# Antibody mutations against a PqqD family chaperone

The target is the PqqD family peptide modification chaperone from Allosaccharopolyspora coralli.

Target sequence: MKVNLCRHVTHSAFPDGSAVLLDGKAGRYWQLNETGNLMLKHLLSGQSATETARLMGSELPVSPAQLEHDLAILITQLESANLVRRKK

Starting antibody Fv, numbered sequentially along each chain: VH: EVKLLESGGGLVQPGGSLKLSCAASGFTFDDYYMNWVRQAPGKGLEWIGEIGPVEVMFNYTPSLKDKFIISRDNAKNTLYLQMIKVRSEDTALYYCVRSSLSYDQFDSWGQGTLVTVSA VL: QAVVTQESALTTSPGETVTLTCRSSTGAITKEQYLNWVQEKPDHLFTGLIGGTSNRIPGVPARFSGSLIGDKAALTITGAQTEDEAIYFCALQYGISTVFGGGTKLTVL

Computed backbone of the complex, before any changes:
Amino acid sequence: MKVNLCRHVTHSAFPDGSAVLLDGKAGRYWQLNETGNLMLKHLLSGQSATETARLMGSELPVSPAQLEHDLAILITQLESANLVRRKK
Amino acid sequence: EVKLLESGGGLVQPGGSLKLSCAASGFTFDDYYMNWVRQAPGKGLEWIGEIGPVEVMFNYTPSLKDKFIISRDNAKNTLYLQMIKVRSEDTALYYCVRSSLSYDQFDSWGQGTLVTVSA
Amino acid sequence: QAVVTQESALTTSPGETVTLTCRSSTGAITKEQYLNWVQEKPDHLFTGLIGGTSNRIPGVPARFSGSLIGDKAALTITGAQTEDEAIYFCALQYGISTVFGGGTKLTVL
Repeated sequence: MKVNLCRHVTHSAFPDGSAVLLDGKAGRYWQLNETGNLMLKHLLSGQSATETARLMGSELPVSPAQLEHDLAILITQLESANLVRRKK
Repeated sequence: EVKLLESGGGLVQPGGSLKLSCAASGFTFDDYYMNWVRQAPGKGLEWIGEIGPVEVMFNYTPSLKDKFIISRDNAKNTLYLQMIKVRSEDTALYYCVRSSLSYDQFDSWGQGTLVTVSA
Repeated sequence: QAVVTQESALTTSPGETVTLTCRSSTGAITKEQYLNWVQEKPDHLFTGLIGGTSNRIPGVPARFSGSLIGDKAALTITGAQTEDEAIYFCALQYGISTVFGGGTKLTVL
């Protein structure tokens, strides 16, 4: 499953690994911590939630199953806020 | 039935710390944003911040960012607010508020827990 | 730095239609912005009414509706009832924050 940022959304990363998503239509910001930004970057690069969970799970004290669950919730959250869209 | 029950309020001295809890039931906790909102005596509502369904997205009122830490434990269906170095102006009722992922509807409110900061 | 402004008080009668408004210092409120309406009844009892400017929260009576009128958001109560006597807050998401208006005290006599 691939996702892209919606056209009205800008992603800006910071040196500490965190990021912000700017919703240019609503004038609303969404802050991501380092883990959330890493999740988003993998998904935007075309990696699946399963692949992302495996890659991140090798570096974090969290099971790949829990990471995959959290990634699915994050995708749903971002779609519901009109920040990302699924793409072929 | 959706229920949000805040606890942990009470009397605290200036410079102290306090951690508030909000027990949630009657819904799938991980499907919602959670918020803290406060109301000082005789004042209107002040939004403190929000936390996404996963602990990777947060927003805070900028002036409160370093004073309050929002967290959640999805296994326990509980939202937390850690208050740091409290001051007298932090005296307020503190409300746990659920908001939807779509339209960000503030659809369920707790009854509040009172924090009183007094020497 | 957004300031959200509401009427401080309004009076209506049972059966009347009343409209409360919400204005932002940052400019016109648009349908792309996330605006909420919340009701406070005595002893700090808060209930959500509207989100996304016009989307009624499930369980909220149909007499409550949200809309945009000119530059402002509006909450309309069609056929006000005595139990609608309350304080009504709007909340606007702007930038990194959510900003509440000062609240409108609605009296139903």

All structures and binding effects here are computed rather than measured, and may be mistaken.

## CDR-H2 and the surrounding loops

In round 1, should I expect glycine in place of VH Val56 and isoleucine in place of VL Ser97 to boost binding?

Result: No, expect a steep decline. Val56 pairs its backbone with target Asn33 and rests against Thr35 and Gly36, while Ser97 makes a backbone hydrogen bond with target Arg28. The mutant cannot be placed reliably. Glycine may loosen the loop and leave a gap.

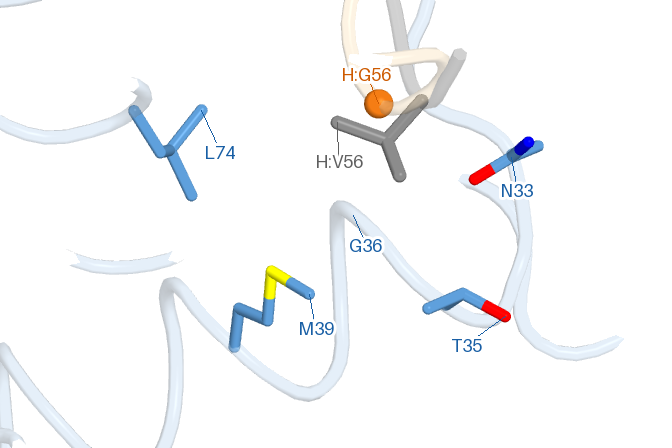
Glycine in place of VH Val56 near target Asn33, Thr35 and Gly36, with the old side chain gray, the new orange and the target blue. The close-ups each come from a single predicted structure, whose polar contacts are dashed; only those that persist from model to model count as bonds in the text.

Do tyrosine in place of VH Gly52 and threonine in place of VH Val54 strengthen, weaken or preserve binding in round 2?

Result: They weaken it greatly, by this estimate. Gly52 only grazes target Gln77, whereas tyrosine lies against it and hydrogen-bonds to Trp30. VH Tyr33 loses both those partners, which suggests crowding. Threonine keeps valine's contacts with target Asp70 and Ile73 and adds Leu74.

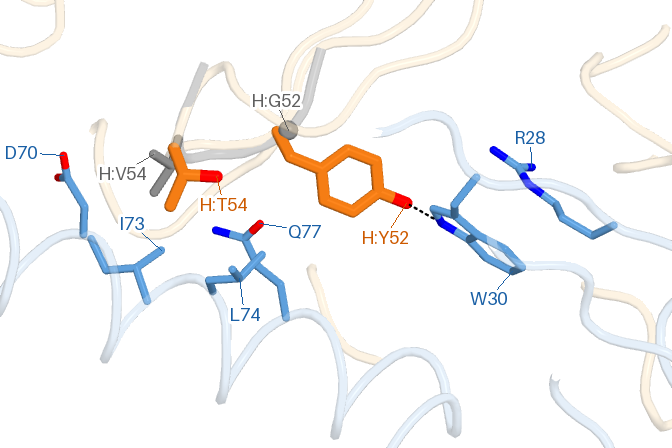
Tyrosine in place of VH Gly52 and threonine in place of VH Val54, near target Trp30, Ile73 and Gln77.

Is binding lower or higher in round 3, with proline in place of VH Val56 and isoleucine in place of VH Leu101?

Result: Much lower, the prediction says. No dependable complex emerges. Proline lacks an amide hydrogen and restricts the backbone, so it may disrupt pairing with target Asn33. Leu101's contact with target Gln77 could also suffer.

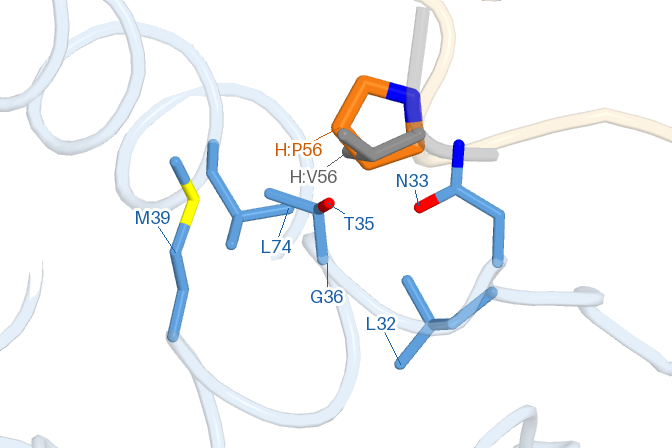
Proline in place of VH Val56, near target Leu32, Asn33 and Gly36.

Should I expect a boost in round 4 from serine in place of VH Val54 and valine in place of VL Gly95?

Result: No, a large decline is likely. Serine trades valine's packing on target Asp70 and Ile73 for contact with Leu74 and hydrogen bonds to Gln77. Val95 retains glycine's backbone bond to target Tyr29 but loses the one to Gly27. VH Glu55 and Asn59 also lose backbone-related bonds, so the new polar contacts may come at the expense of fit.

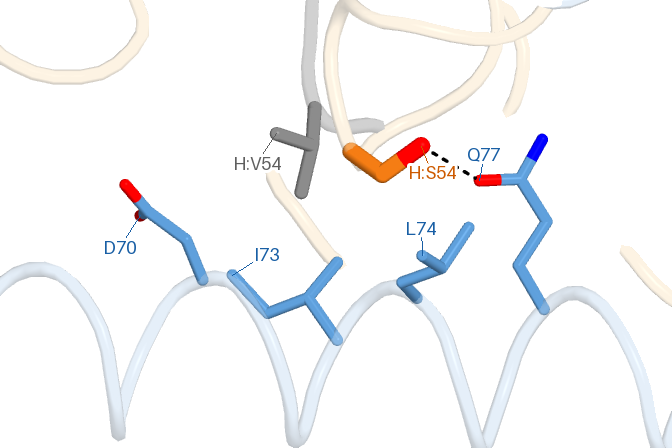
Serine in place of VH Val54, near target Asp70, Ile73, Leu74 and Gln77.

What is the best estimate for round 5, with histidine in place of VH Met57 and tryptophan in place of VL Tyr34?

Result: Binding weakens sharply, by this estimate, and the docking becomes uncertain. Met57 nestles among target Trp30, Leu32, Leu74 and Leu78, an oily patch that may not suit histidine's polar ring. Tyr34 only brushes target Ala81 and Asn82, but a larger ring there could also be responsible.

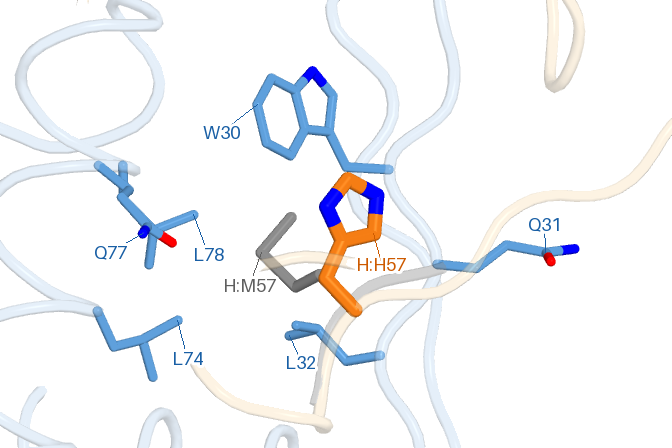
Histidine in place of VH Met57, among target Trp30, Leu32, Leu74 and Leu78.

Does binding fall or rise in round 6, with tyrosines in place of VH Gly52 and VH Pro53?

Result: It is predicted to fall a long way. Tyr52 again takes target Trp30 from VH Tyr33. Pro53 sits against target Ile73 and Gln77; its replacement keeps Ile73 and hydrogen-bonds to His69 and Asp70, while VH Glu55 loses its bond to target Asn33. Tyr52 is a suspect in both its rounds, though never tested alone.

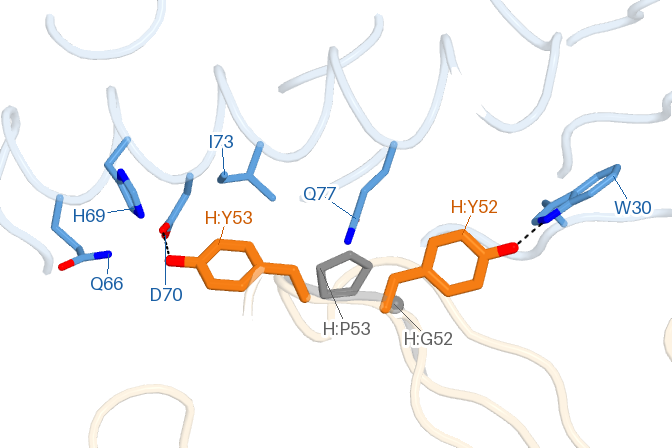
Tyrosines in place of VH Gly52 and Pro53, near target Trp30, His69, Asp70 and Gln77.

Should I expect arginine in place of VH Val56 and leucine in place of VL Glu32 to help in round 7?

Result: No, expect a severe drop. No trustworthy pose is found. Arginine is probably too long and polar for valine's niche by target Thr35 and Gly36, and leucine removes an acid that touches target Lys25. The starting design remains the current lead.

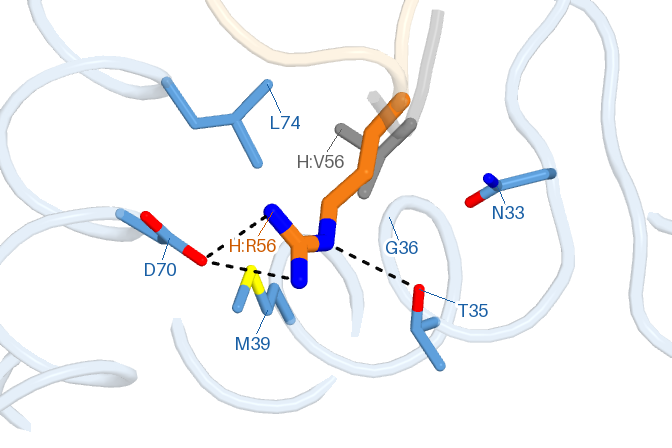
Arginine in place of VH Val56, near target Asn33, Thr35 and Gly36.

## CDR-L3 and the edges of the site

Do proline in place of VL Gln93 and leucine in place of VL Ile96 strengthen, weaken or preserve binding in round 8?

Result: They strengthen it, by this estimate, and both enter the current lead. Proline keeps the contact with target Arg28. Leucine still lies against target Tyr29 and Gln31, without isoleucine's backbone bond to Arg28. VH Glu50 gains packing on target Trp30, and VH Phe58 on Gln31 and Leu32. The pair may seat the antibody more snugly.

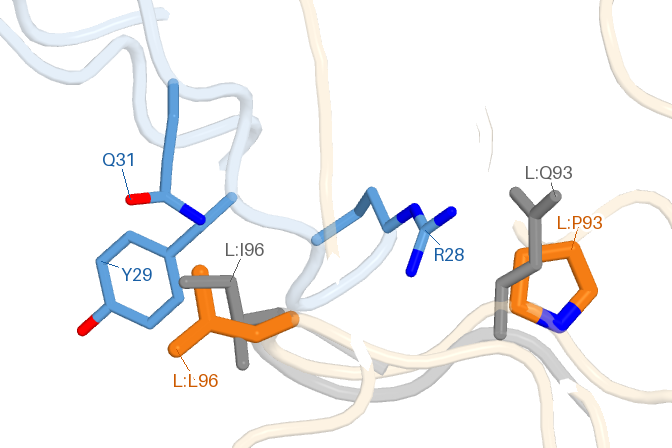
Proline in place of VL Gln93 and leucine in place of VL Ile96, beside target Arg28, Tyr29 and Gln31.

Is binding lower or higher in round 9, with glutamine in place of VH Leu101 and asparagine in place of VH Tyr103?

Result: Lower, as modelled. Position 101 only skims the target helix near Ser80 with either residue. Asn103 reaches target Trp30, where tyrosine has no lasting contact, but VH Phe58 leaves target Leu32. These shifts do not clearly explain the decline.

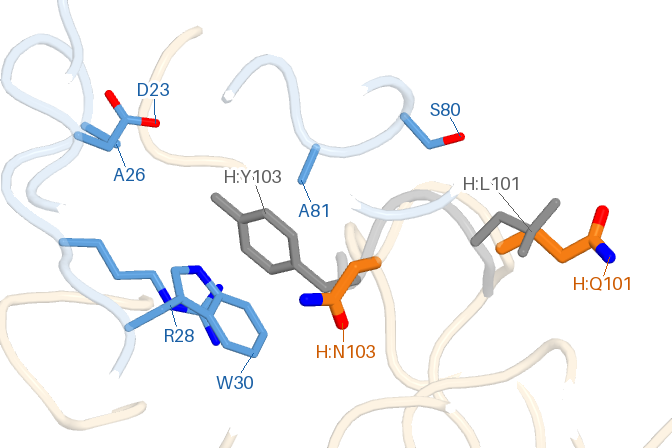
Glutamine in place of VH Leu101 and asparagine in place of VH Tyr103, near target Trp30 and Ser80.

Should I expect a boost in round 10 from glutamate in place of VH Asp30 and phenylalanine in place of VL Leu96?

Result: Yes, a boost is likely, and both join the current lead. The longer acid keeps its hydrogen bond to target His69 and contact with Ile73, and now also packs against His69. Phenylalanine adds target Val20 to leucine's partners, Tyr29 and Gln31. Either side chain's extra reach could account for the gain.

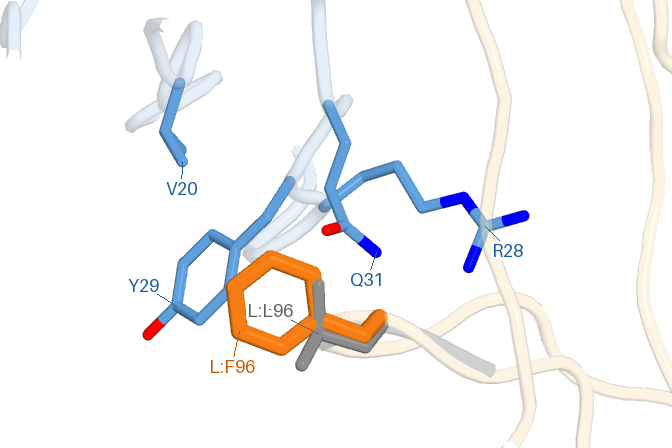
Phenylalanine in place of VL Leu96, near target Val20, Tyr29 and Gln31.

What is the best estimate for round 11, with threonine in place of VH Ser102 and asparagine in place of VL Gly95?

Result: Binding is preserved, by this estimate, and the current lead stands. Threonine, like serine, hardly meets target Ser80. Asparagine loses glycine's bond to target Arg28 but adds packing on Tyr29. Unlike valine, it keeps the backbone pairing with both Gly27 and Tyr29, perhaps because it can adopt glycine-like conformations.

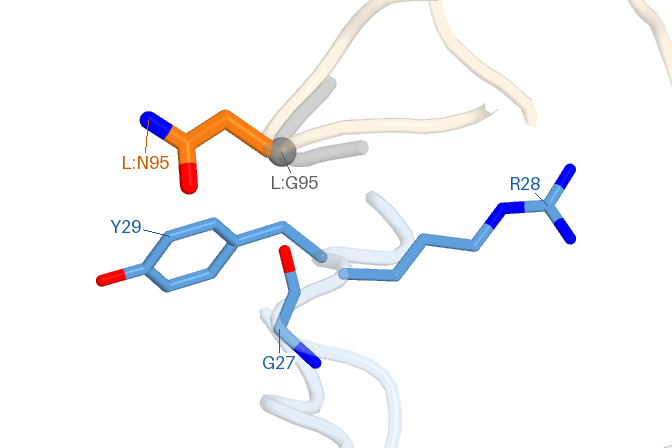
Asparagine in place of VL Gly95, beside target Gly27, Arg28 and Tyr29.

## Along the target strand at Trp30 and Gln31

Is binding lower or higher in round 12, with glutamine in place of VH Tyr33 and tryptophan in place of VH Phe58?

Result: Neither; the prediction is essentially the same. Glutamine swaps tyrosine's packing on target Trp30 and Gln77 for a hydrogen bond to Gln77. Tryptophan loses packing on target Gln31 and Leu32 but keeps Asn33 and the backbone bond to Gln31. Neither mutation is kept.

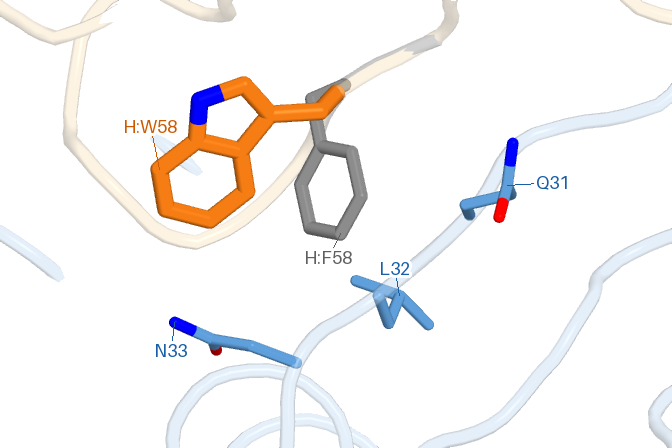
Tryptophan in place of VH Phe58, beside target Gln31, Leu32 and Asn33.

Should I expect methionine in place of VH Phe58 and aspartate in place of VH Ser102 to boost binding in round 13?

Result: No, expect no real change, so the current lead stays. Methionine gives up the ring's packing on target Gln31, Leu32 and Asn33 while retaining the backbone bond, suggesting the ring is dispensable. Aspartate, like serine, only grazes target Ser80.

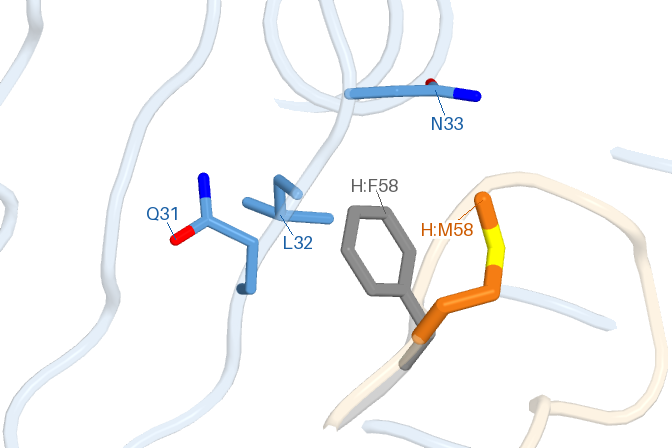
Methionine in place of VH Phe58, beside target Gln31, Leu32 and Asn33.

Do leucine in place of VH Phe58 and tryptophan in place of VH Ser102 strengthen, weaken or preserve binding in round 14?

Result: They weaken it markedly, by this estimate. Leucine keeps only the backbone bond to target Gln31, just as the tolerated methionine does. Tryptophan presses on target Ser80, which serine scarcely reaches, so its bulk is the likelier cause.

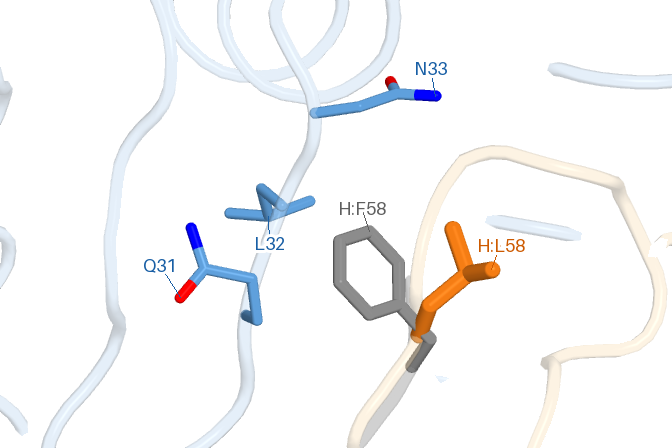
Leucine in place of VH Phe58, beside target Gln31, Leu32 and Asn33.

Does binding fall or rise in round 15, with tyrosine in place of VH Met57 and proline in place of VL Phe96?

Result: Neither; computed binding holds about level, and the current lead is retained. Tyrosine keeps methionine's contacts with target Trp30, Leu32 and Gln77 but misses Leu78, so the patch apparently accepts a ring. Proline keeps only target Tyr29, which cautions against crediting phenylalanine alone for round 10.

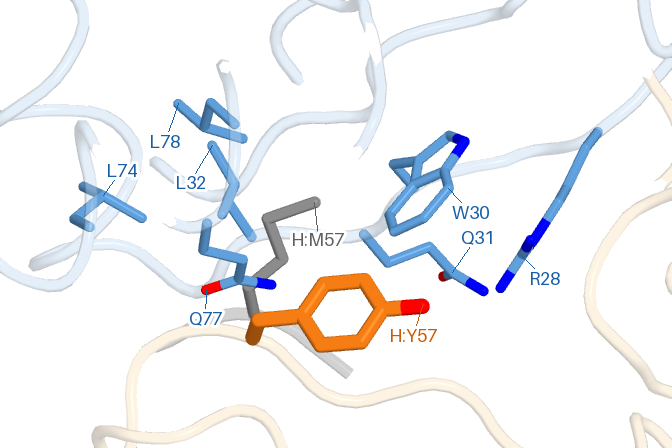
Tyrosine in place of VH Met57, among target Trp30, Leu32, Gln77 and Leu78.

Should I expect a boost in round 16 from valine in place of VH Phe58 and phenylalanine in place of VL Tyr94?

Result: No, expect much the same, and neither is adopted. Valine sheds the ring's packing but preserves the backbone bond to target Gln31. Phe94 touches target Gly27 as tyrosine does, so the hydroxyl seems unnecessary.

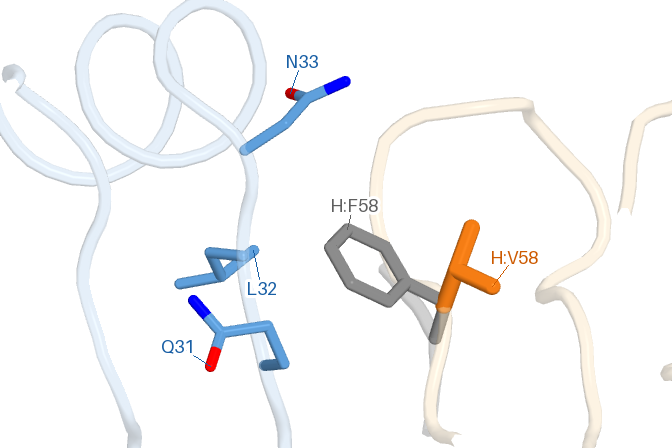
Valine in place of VH Phe58, beside target Gln31, Leu32 and Asn33.

## The target helix around Gln77

What is the best estimate for round 17, with arginine in place of VH Tyr33 and aspartate in place of VL Thr30?

Result: Binding is preserved, by this estimate, leaving the current lead in place. Arginine keeps target Trp30, loses Gln77 and brings a like charge near Arg28; the contacts do not explain why this is tolerated. Aspartate loses only threonine's faint contact with target Lys25.

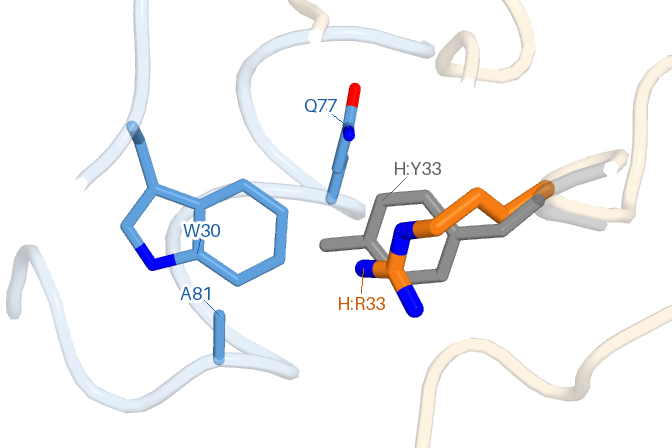
Arginine in place of VH Tyr33, near target Trp30, Gln77 and Ala81.

Is binding lower or higher in round 18, with valine in place of VH Leu101 and leucine in place of VL Thr98?

Result: Far lower, according to the prediction. The shorter valine contacts target Ser80 instead of Gln77, and Leu98 loses threonine's slight contact with target Arg28. VH Glu50 and Met57 also lose some packing, but they do so in neutral rounds too, so the size of the drop is unexplained.

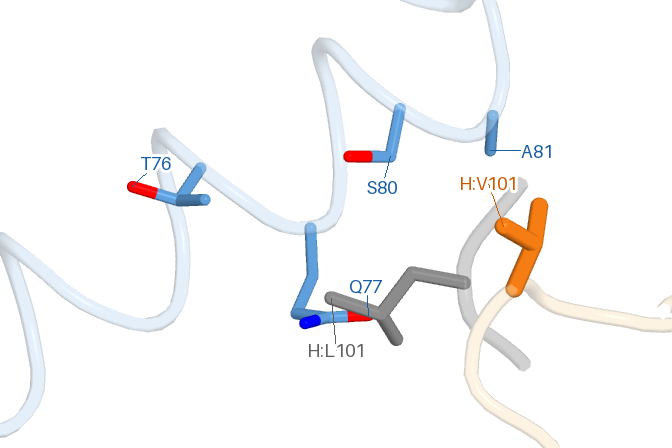
Valine in place of VH Leu101, near target Gln77 and Ser80.

## What the target wants

The best design comes from round 10, with VH Glu30, VL Pro93 and VL Phe96. It has a confidently modelled interface and is predicted to bind better than the start.

Final sequence: VH: EVKLLESGGGLVQPGGSLKLSCAASGFTFEDYYMNWVRQAPGKGLEWIGEIGPVEVMFNYTPSLKDKFIISRDNAKNTLYLQMIKVRSEDTALYYCVRSSLSYDQFDSWGQGTLVTVSA VL: QAVVTQESALTTSPGETVTLTCRSSTGAITKEQYLNWVQEKPDHLFTGLIGGTSNRIPGVPARFSGSLIGDKAALTITGAQTEDEAIYFCALPYGFSTVFGGGTKLTVL

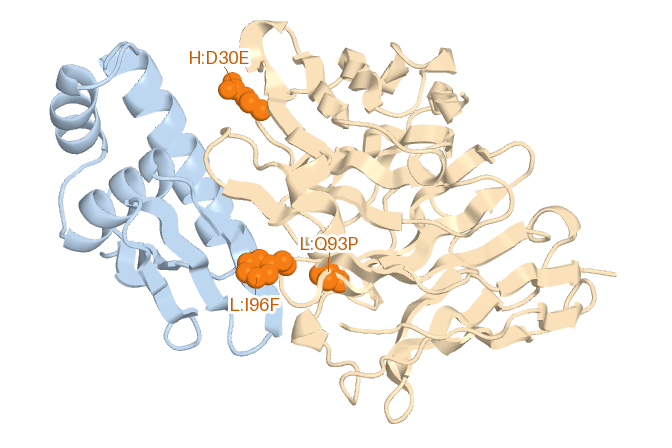
The final complex, with the target pale blue, the antibody pale orange and side chains that differ from the start as orange spheres.

The predictions favor backbone pairing along the target's Gly27 to Asn33 stretch, supplied by VH Val56, VH Phe58 and VL Gly95. Around it, they favor compact, nonpolar valine at VH 56, methionine or tyrosine at VH 57 against target Trp30 and Leu32, and proline at VL 93 with a hydrophobic residue at VL 96 against target Tyr29. The best design also places VH Glu30 on target His69 and keeps VH Glu50's salt bridge to target Arg28, which no round tests. Several side chains are tolerated at VH 33 and 58, and asparagine at VL 95.

The predictions argue against bulk at VH 52 or 102, small polar residues at VH 54, histidine at VH 57, and replacing VH Val56 or Leu101. Every round pairs mutations, so each single-position preference is an inference, and an added contact alone does not signal better predicted binding.